# Mutating a minibinder against cyclic pyranopterin monophosphate synthase

The starting design is a 63-residue minibinder with a strand near its N terminus, followed by two helices. It has no clearly defined position on its target, cyclic pyranopterin monophosphate synthase from Chloroflexota. All structures and outcomes here are computed rather than measured, so real binding may differ.

Target sequence: MPLEPPKRKDRRRLTHVDRGGRPRMVDVSGKPPTARRAVAEAEVTLEQETLSLIIDGATPKGDVLTVAEIAGVMAAKRTSELIPLCHPLPLTDLAVEITPDRAAGALRIRASAATTAQTGVEMEALMAASVAALTVYDMVKGVDRTAEIRSIRLLEKSGGASGEWHRPASAEGRTPSRVPKGVRGPRRSR

Starting binder: MRVARLPEEVFDDIFEKFGDLYEIPASRRKDPEAREEFREKLKKLLRKTLKNPDLELVVEKDR

Structure prediction before any mutation:
């Protein structure tokens, strides 16, 4: 037998009434948890000499990539402490990958997060990418005063009612969600 | 073999700030065994995210 009615239960179960006058769980308890995933990126541009020092592991503050990856993952786990209105989420996967791009003179940071929850993990992925980028900046600023964090942005997300979203490959403008598939060709900037 | 090297100052700061995420309470932060426990957990994190199962993590004395 169902343990509780499938409707406005808390108004009725009022032996345990709303303590703050918040019918929160009763009124919005509609969505089951689903698998949620998000990927974000950041870019840090650096002088070629600085990039070489990082790749060779020759920086005086230790392994820049290692420290930045640790910082990003740890910050993502504290997202709800830092971003107002974000609730804690039980992350099932969280990773930060930092890849040198010698041609562009940059480090490219890719952060991914996953959970099973009623809300998405975009902020956790963005937080990881952001703090990893800040940590790179902090660790190299003594040898590269021109270091610059260029873009912090969501690359993709999936799960939930809105389905999947992916950032256009050429970084021009935005792709509307759930548009007909035939419009996903090359994008124009806005 | 990849060896990730952290200056002791950097490692200690990470441990102080994030030890609780690995269930190491503040009361154990001066315990050498708890410190080594945290170092091992960081090593496992790095092996996963750098895709290098043989990576070693070394904490170096500050000069």
């Amino acid at each position: 037998m169902p343990l509780e009615p499938p409707k406005r239960k808390d108004r009725r179960r009022l032996t345990h009434v709303d303590r703050g006058g918040r019918p929160r769980m009763v009124d919005v308890s509609g969505k089951p948890p689903t698998a949620r995933r998000a990927v974000a990126e950041a870019e840090v541009t650096l002088e070629q000499e600085t990039l070489s020092l990082i790749i060779d592991g020759a920086t005086p503050k230790g392994d820049v990539l290692t420290v930045a990856e640790i910082a990003g993952v740890m910050a993502a786990k504290r997202t709800s402490e830092l971003i107002p209105l974000c609730h804690p989420l039980p992350l099932t996967d969280l990773a930060v990958e930092i890849t040198p791009d010698r041609a562009a003179g940059a480090l490219r940071i890719r952060a991914s997060a996953a959970t099973t929850a009623q809300t998405g993990v975009e902020m956790e992925a963005l937080m990881a990418a952001s703090v990893a980028a800040l940590t790179v900046y902090d660790m190299v600023k003594g040898v590269d005063r021109t270091a610059e964090i260029r873009s912090i942005r969501l690359l993709e997300k999936s799960g939930g009612a809105s389905g999947e979203w992916h950032r256009p490959a050429s970084a021009e403008g935005r792709t509307p969600s759930r548009v007909p598939k035939g419009v996903r060709g090359p994008r124009r900037s806005r | 073999m990849r060896v990730a090297r952290l200056p002791e100052e950097v490692f200690d700061d990470i441990f102080e700030k994030f030890g609780d995420l690995y269930e190491i309470p503040a009361s154990r932060r001066k315990d050498p065994e708890a410190r080594e426990e945290f170092r091992e957990k960081l090593k496992k994190l790095l092996r996963k995210t750098l895709k290098n199962p043989d990576l070693e993590l070394v904490v170096e004395k500050d000069r």

Each variant is built on the best design so far, called the reference, and compared with it. Mutations are always in the binder, and target residues are identified as such.

## 1. R2→Y + P7→N + K17→N

Computed binding goes down. These mutations remove positive charges from the N-terminal loop and first helix, and a rigid proline from the strand. Neither design can be placed reliably on the target, so contacts cannot explain the drop. The starting design remains the reference.

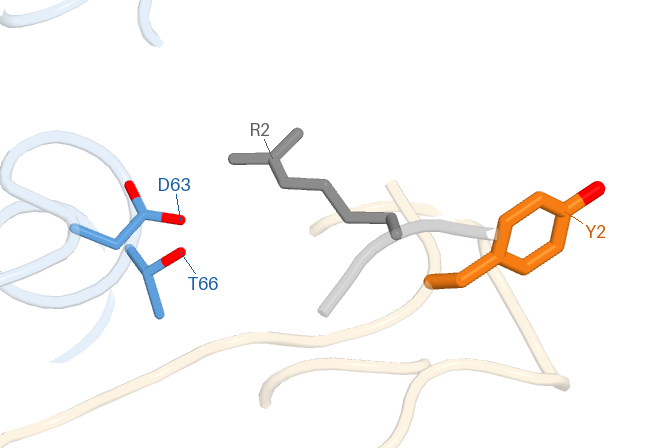
R2→Y near target D63 and T66, with the old side chain in gray, the new one in orange and target residues in blue. The close-ups each come from a single predicted structure, whose polar contacts are dashed; some don't hold up in repeat predictions, and the text doesn't count them.

## 2. I14→K + L21→F + F38→V

Predicted binding is weaker. The first helix gains a charge and an aromatic ring, while the second loses a ring. This could disturb the binder's hydrophobic packing, but there is still no dependable interface to inspect, and the mutations are dropped.

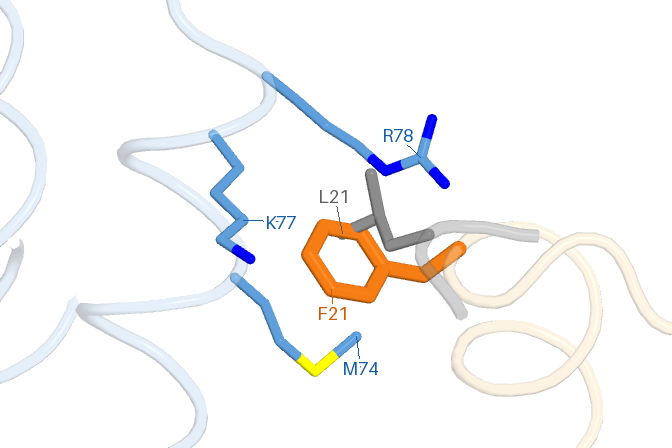
L21→F shown with target M74, K77 and R78.

## 3. T49→S

This mutation is predicted to stabilize the complex. The previously unplaced binder now takes up a defined position, with S49 in its second helix resting against target A95 and hydrogen bonding to the backbone of target V96.

Serine keeps threonine's hydroxyl but lacks its methyl group, which may let it approach the target strand more easily. T49→S is carried forward.

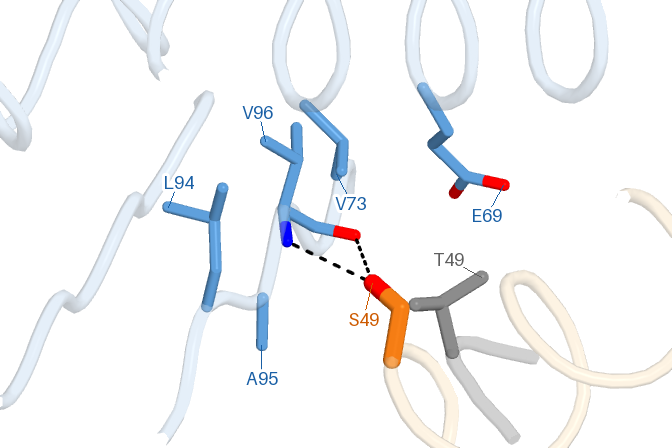
T49→S among target E69, V73, L94, A95 and V96.

## 4. Y22→D + L42→Y + L46→R

The calculation disfavors this combination. In the reference, Y22 lies against target M74, L42 against target I70, and L46 against target T66 and I70. The variant no longer has a clear docking position.

Bringing charges and a bulkier ring to this largely nonpolar helical face probably spoils the fit, though no mutation can be singled out. None is kept.

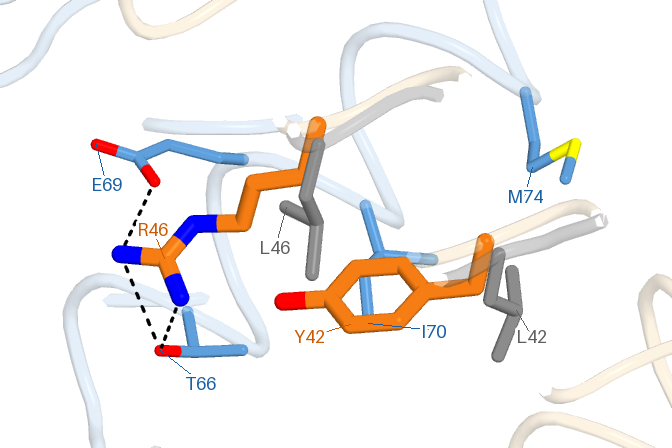
L46→R + L42→Y with target T66, E69, I70 and M74.

## 5. R5→Q + I14→R + L50→F

Computed binding goes down sharply. Beforehand, R5 grazes target D63, I14 covers target I70, and L50 touches target E69. Afterward, the binder's placement is uncertain. Arginine at position 14 is a plausible culprit, since burying a charge against isoleucine is costly, but the other mutations may contribute. The reference stands.

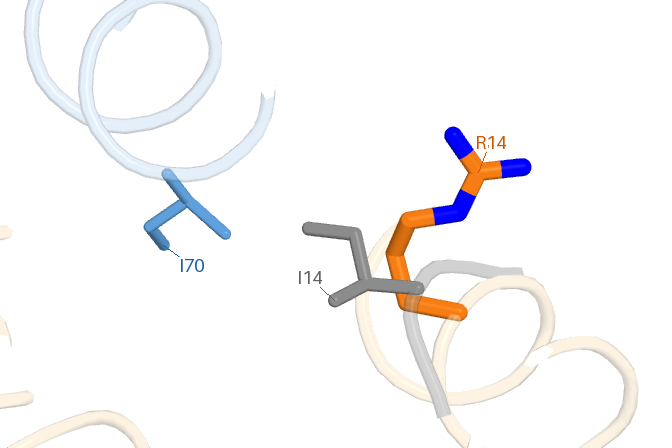
I14→R beside target I70, with the variant overlaid on the earlier design's pose.

## 6. F18→Y

Predicted binding is essentially unchanged. Either ring, projecting from the first helix, rests on target M74. Aromatic rings pair well with methionine's polarizable sulfur, and the added hydroxyl appears to make little difference here. The reference keeps F18.

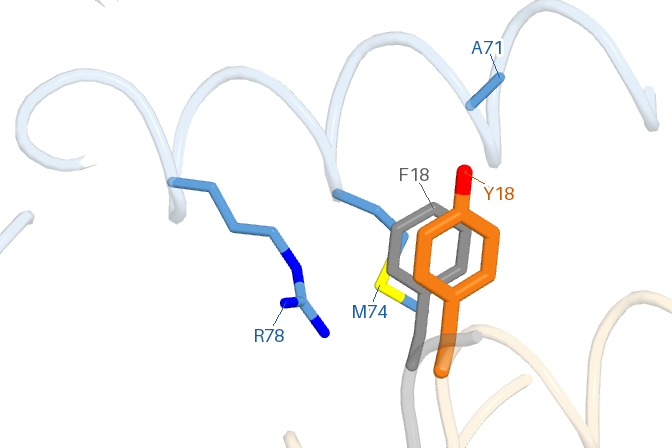
F18→Y with target A71, M74 and R78.

## 7. V10→L + I14→L + K48→E

This set is predicted to diminish binding greatly and is discarded. In the reference, V10 meets target V67, I14 meets target I70, and K48 donates a hydrogen bond to the backbone of target T92. The variant cannot be docked with confidence.

The leucines preserve hydrophobicity but alter shape, while glutamate reverses a charge and removes a hydrogen bond donor. Either kind of change could matter.

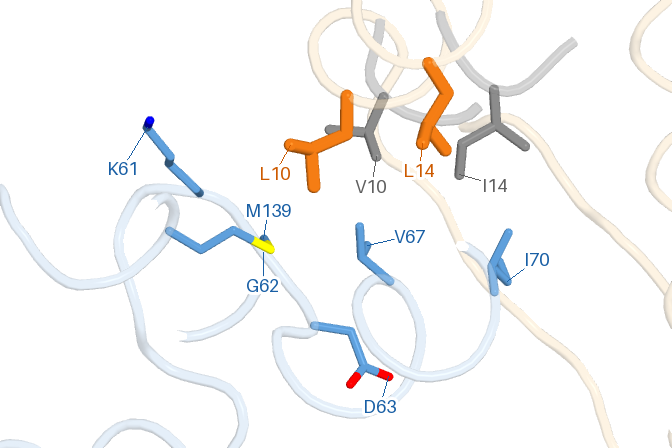
V10→L + I14→L near target K61, G62, D63, V67, I70 and M139.

## 8. A4→P + I14→L + L42→S

Together these are predicted to destabilize the complex. A4 normally sits against target T66, with I14 and L42 both against target I70, but the variant has no settled position. Proline may distort the strand, and serine offers much less nonpolar surface than leucine. Their effects cannot be separated, and the reference is retained.

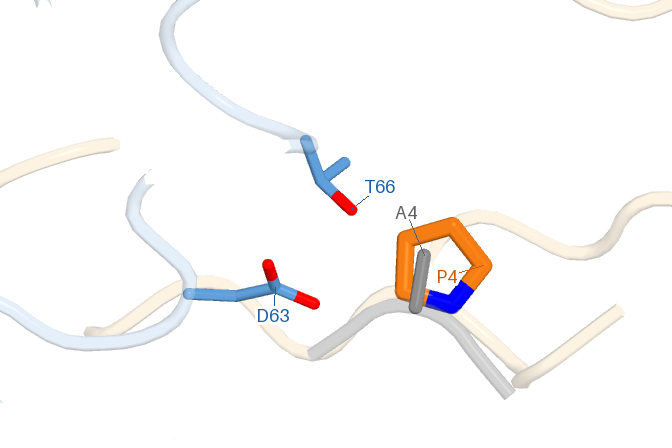
A4→P next to target D63 and T66.

## 9. L46→Y

Predicted binding is much weaker. L46 fits against target T66 and I70, and replacing it is enough to leave the binder without a reliable placement. The site probably suits a medium-sized aliphatic side chain better than a long or polar one, which would also fit the arginine in variant 4. L46 stays.

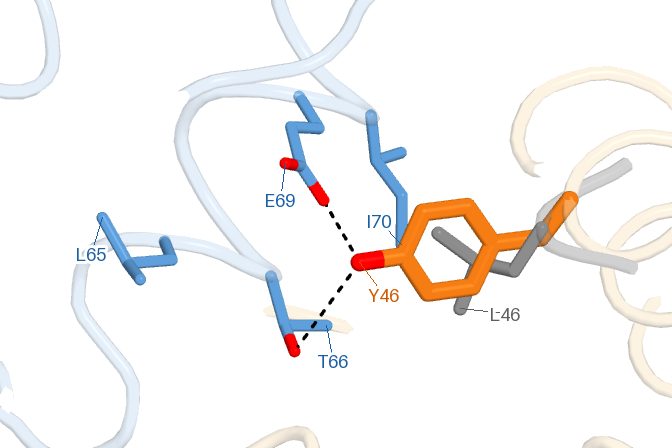
L46→Y surrounded by target L65, T66, E69 and I70.

## 10. P7→N

Computed binding goes up markedly, making this the new reference. P7 lies against G62 in a target loop, whereas N7 only brushes target K61, so direct contacts do not explain the gain. Releasing proline's backbone constraint just before the first helix may help.

The same mutation was part of disfavored variant 1. Its companions there, or the absence of S49, may have hidden its value.

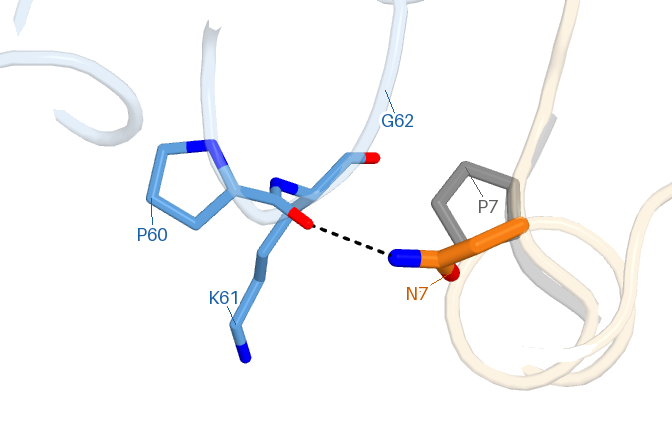
P7→N alongside target P60, K61 and G62.

## 11. V10→Q + F15→L + F18→Y

This combination is favored by the calculation. Position 10 exchanges a nonpolar contact with target V67 for a hydrogen bond to the backbone of target K61. Y18 keeps the contact with target M74 and also reaches target R78, while position 15 has no consistent target contact before or after.

Elsewhere, the backbone of R5 hydrogen bonds to target D63 and L6 meets target I70, as L21 and F38 leave target M74. Glutamine's long reach and amide suit an exposed loop backbone, but its contribution is not isolated. All three mutations are carried forward.

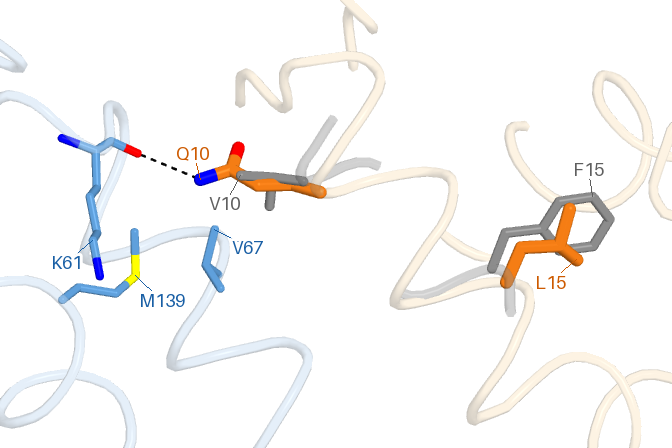
V10→Q + F15→L with target K61, V67 and M139.

## 12. I14→Y

Computed binding holds about level. Y14 maintains the contact with target I70 and adds both packing against target V67 and a hydrogen bond to its backbone. Meanwhile, L42 loses touch with target I70, which may cancel the gain. Position 14 evidently has room for a ring, but the reference keeps isoleucine.

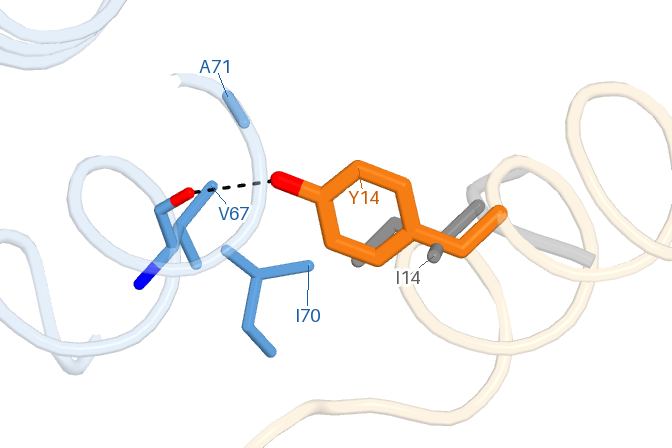
I14→Y beside target V67, I70 and A71.

## 13. Y22→F + K48→E

The pair is predicted to destabilize the complex severely and is not adopted. F22 still rests on target M74, but E48 loses the lysine's hydrogen bond to the backbone of target T92 and finds no lasting replacement.

The D20 salt bridge to target R78 also disappears, L6 leaves target I70, and L21 moves from target K77 to target M74. The penalty may reflect this wider rearrangement more than either new side chain.

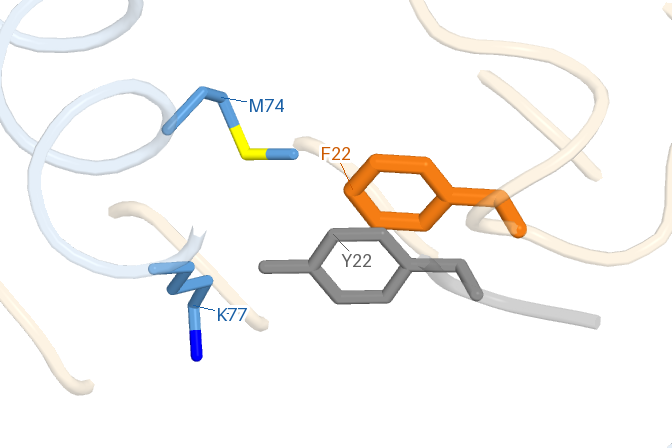
Y22→F near target M74 and K77.

## 14. L21→D + Y22→F + L50→S

Predicted binding is stronger, and this variant becomes the reference. L21 lay against target K77 and R78, whereas D21 forms a salt bridge with target R78 and touches target M74. A carboxylate seems a better match for that basic patch. F22 preserves the ring contact with target M74.

Shrinking L50 to serine leaves only a glancing contact with target E69, which now meets L46 and accepts a hydrogen bond from S49. Y18 also reaches target I70. These gains apparently outweigh losing the L6 contact with target I70 and the hydrogen bonds from the R5 and K17 backbones to target D63 and R78, respectively. The credit belongs to the whole set.

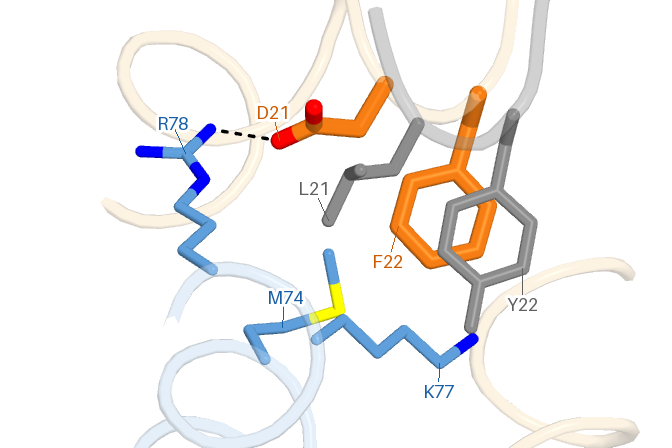
L21→D + Y22→F with target M74, K77 and R78.

## 15. Y18→L + L45→P + K51→M

These mutations are predicted to diminish binding. Y18 spans target I70, M74 and R78, but L18 reaches only the methionine. M51 cannot maintain the lysine's salt bridge with target D93. P45 stays against target V73 and gains a backbone-to-backbone hydrogen bond with target V96, although proline may strain the second helix.

The binder also shifts. R5 and L6 regain their contacts with target D63 and I70, and I14 meets target M74, but D21 and F22 leave that methionine and S49 loses its hydrogen bond to target E69. Several causes are possible, and the reference is unchanged.

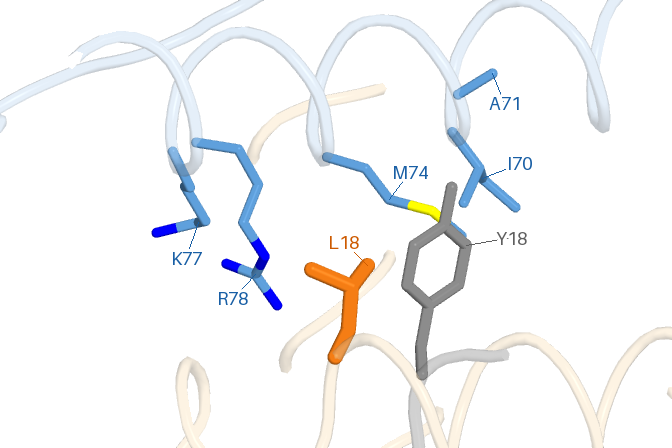
Y18→L among target I70, A71, M74, K77 and R78.

## 16. L6→V + K48→E

This pair is predicted to boost binding, and both mutations are kept. V6 sits against target T66 just as leucine did. Position 48 trades a faint contact with target T92 for one with target L94, and L45 gains contact with target M74.

Valine's preference for strands may help. K48→E appeared in the strongly disfavored variants 7 and 13, but there it replaced a lysine that was hydrogen bonded to the target. That bond is already absent here, so the mutation may cost less.

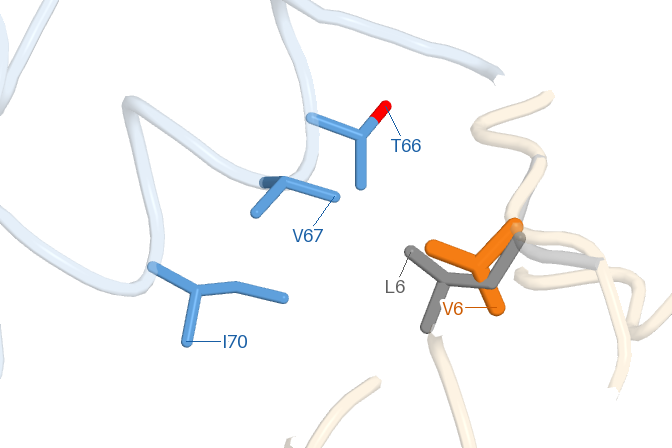
L6→V close to target T66, V67 and I70.

## 17. Y18→I

Computed binding goes down steeply, so Y18 is retained. Isoleucine touches target M74 but loses target I70 and R78, and Q10 loses a hydrogen bond to the backbone of target D63. Leucine showed the same short reach in variant 15, while phenylalanine matched tyrosine in variant 6. The broad aromatic ring is therefore the likely requirement.

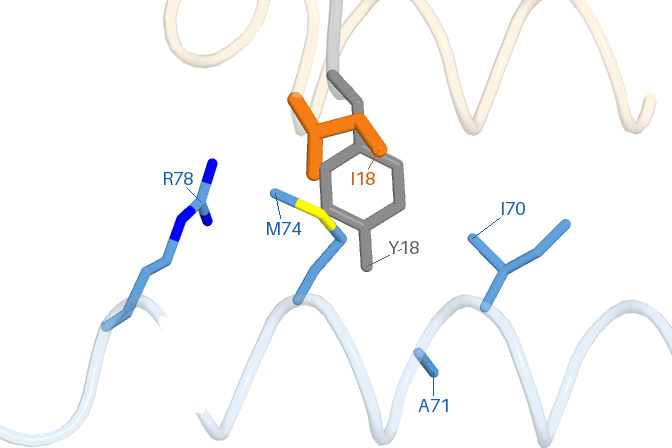
Y18→I with target I70, A71, M74 and R78.

## What this target wants from a binder

The best design overall is variant 16, with a confidently modelled interface and much stronger predicted binding than the start. It carries L6→V + P7→N + V10→Q + F15→L + F18→Y + L21→D + Y22→F + K48→E + T49→S + L50→S.

Final binder: MRVARVNEEQFDDILEKYGDDFEIPASRRKDPEAREEFREKLKKLLRESSKNPDLELVVEKDR

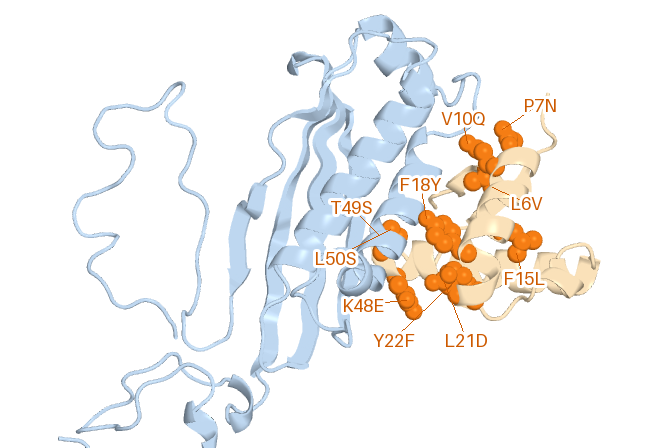
The final complex, with the target in pale blue, the binder in pale orange and side chains that differ from the start as orange spheres.

The predictions favor a nonpolar surface covering the helical face formed by target T66, I70, V73 and M74. Small A4 and V6 cover target T66, while I14, L42, L45 and L46 gather around target I70. Aromatic Y18 and F22 lie against target M74. Single mutations give the clearest support for leucine at position 46 and a ring at position 18.

Around this core, the favored design has matched polar partners. Q10 hydrogen bonds to the loop backbone at target K61 and D63, and S49 to target E69 and the backbone of target V96. R2, D21 and K51 form salt bridges with target E69, R78 and D93, respectively, though none was tested alone. Serine at 49 and asparagine in place of proline at 7 each improve computed binding on their own.

The clearest things to avoid, according to the predictions, are a bulky tyrosine at position 46 and an aliphatic replacement for the ring at 18. Charges at core positions 14, 22 and 46, and prolines at 4 and 45, also look unfavorable, although that evidence comes only from combined mutations.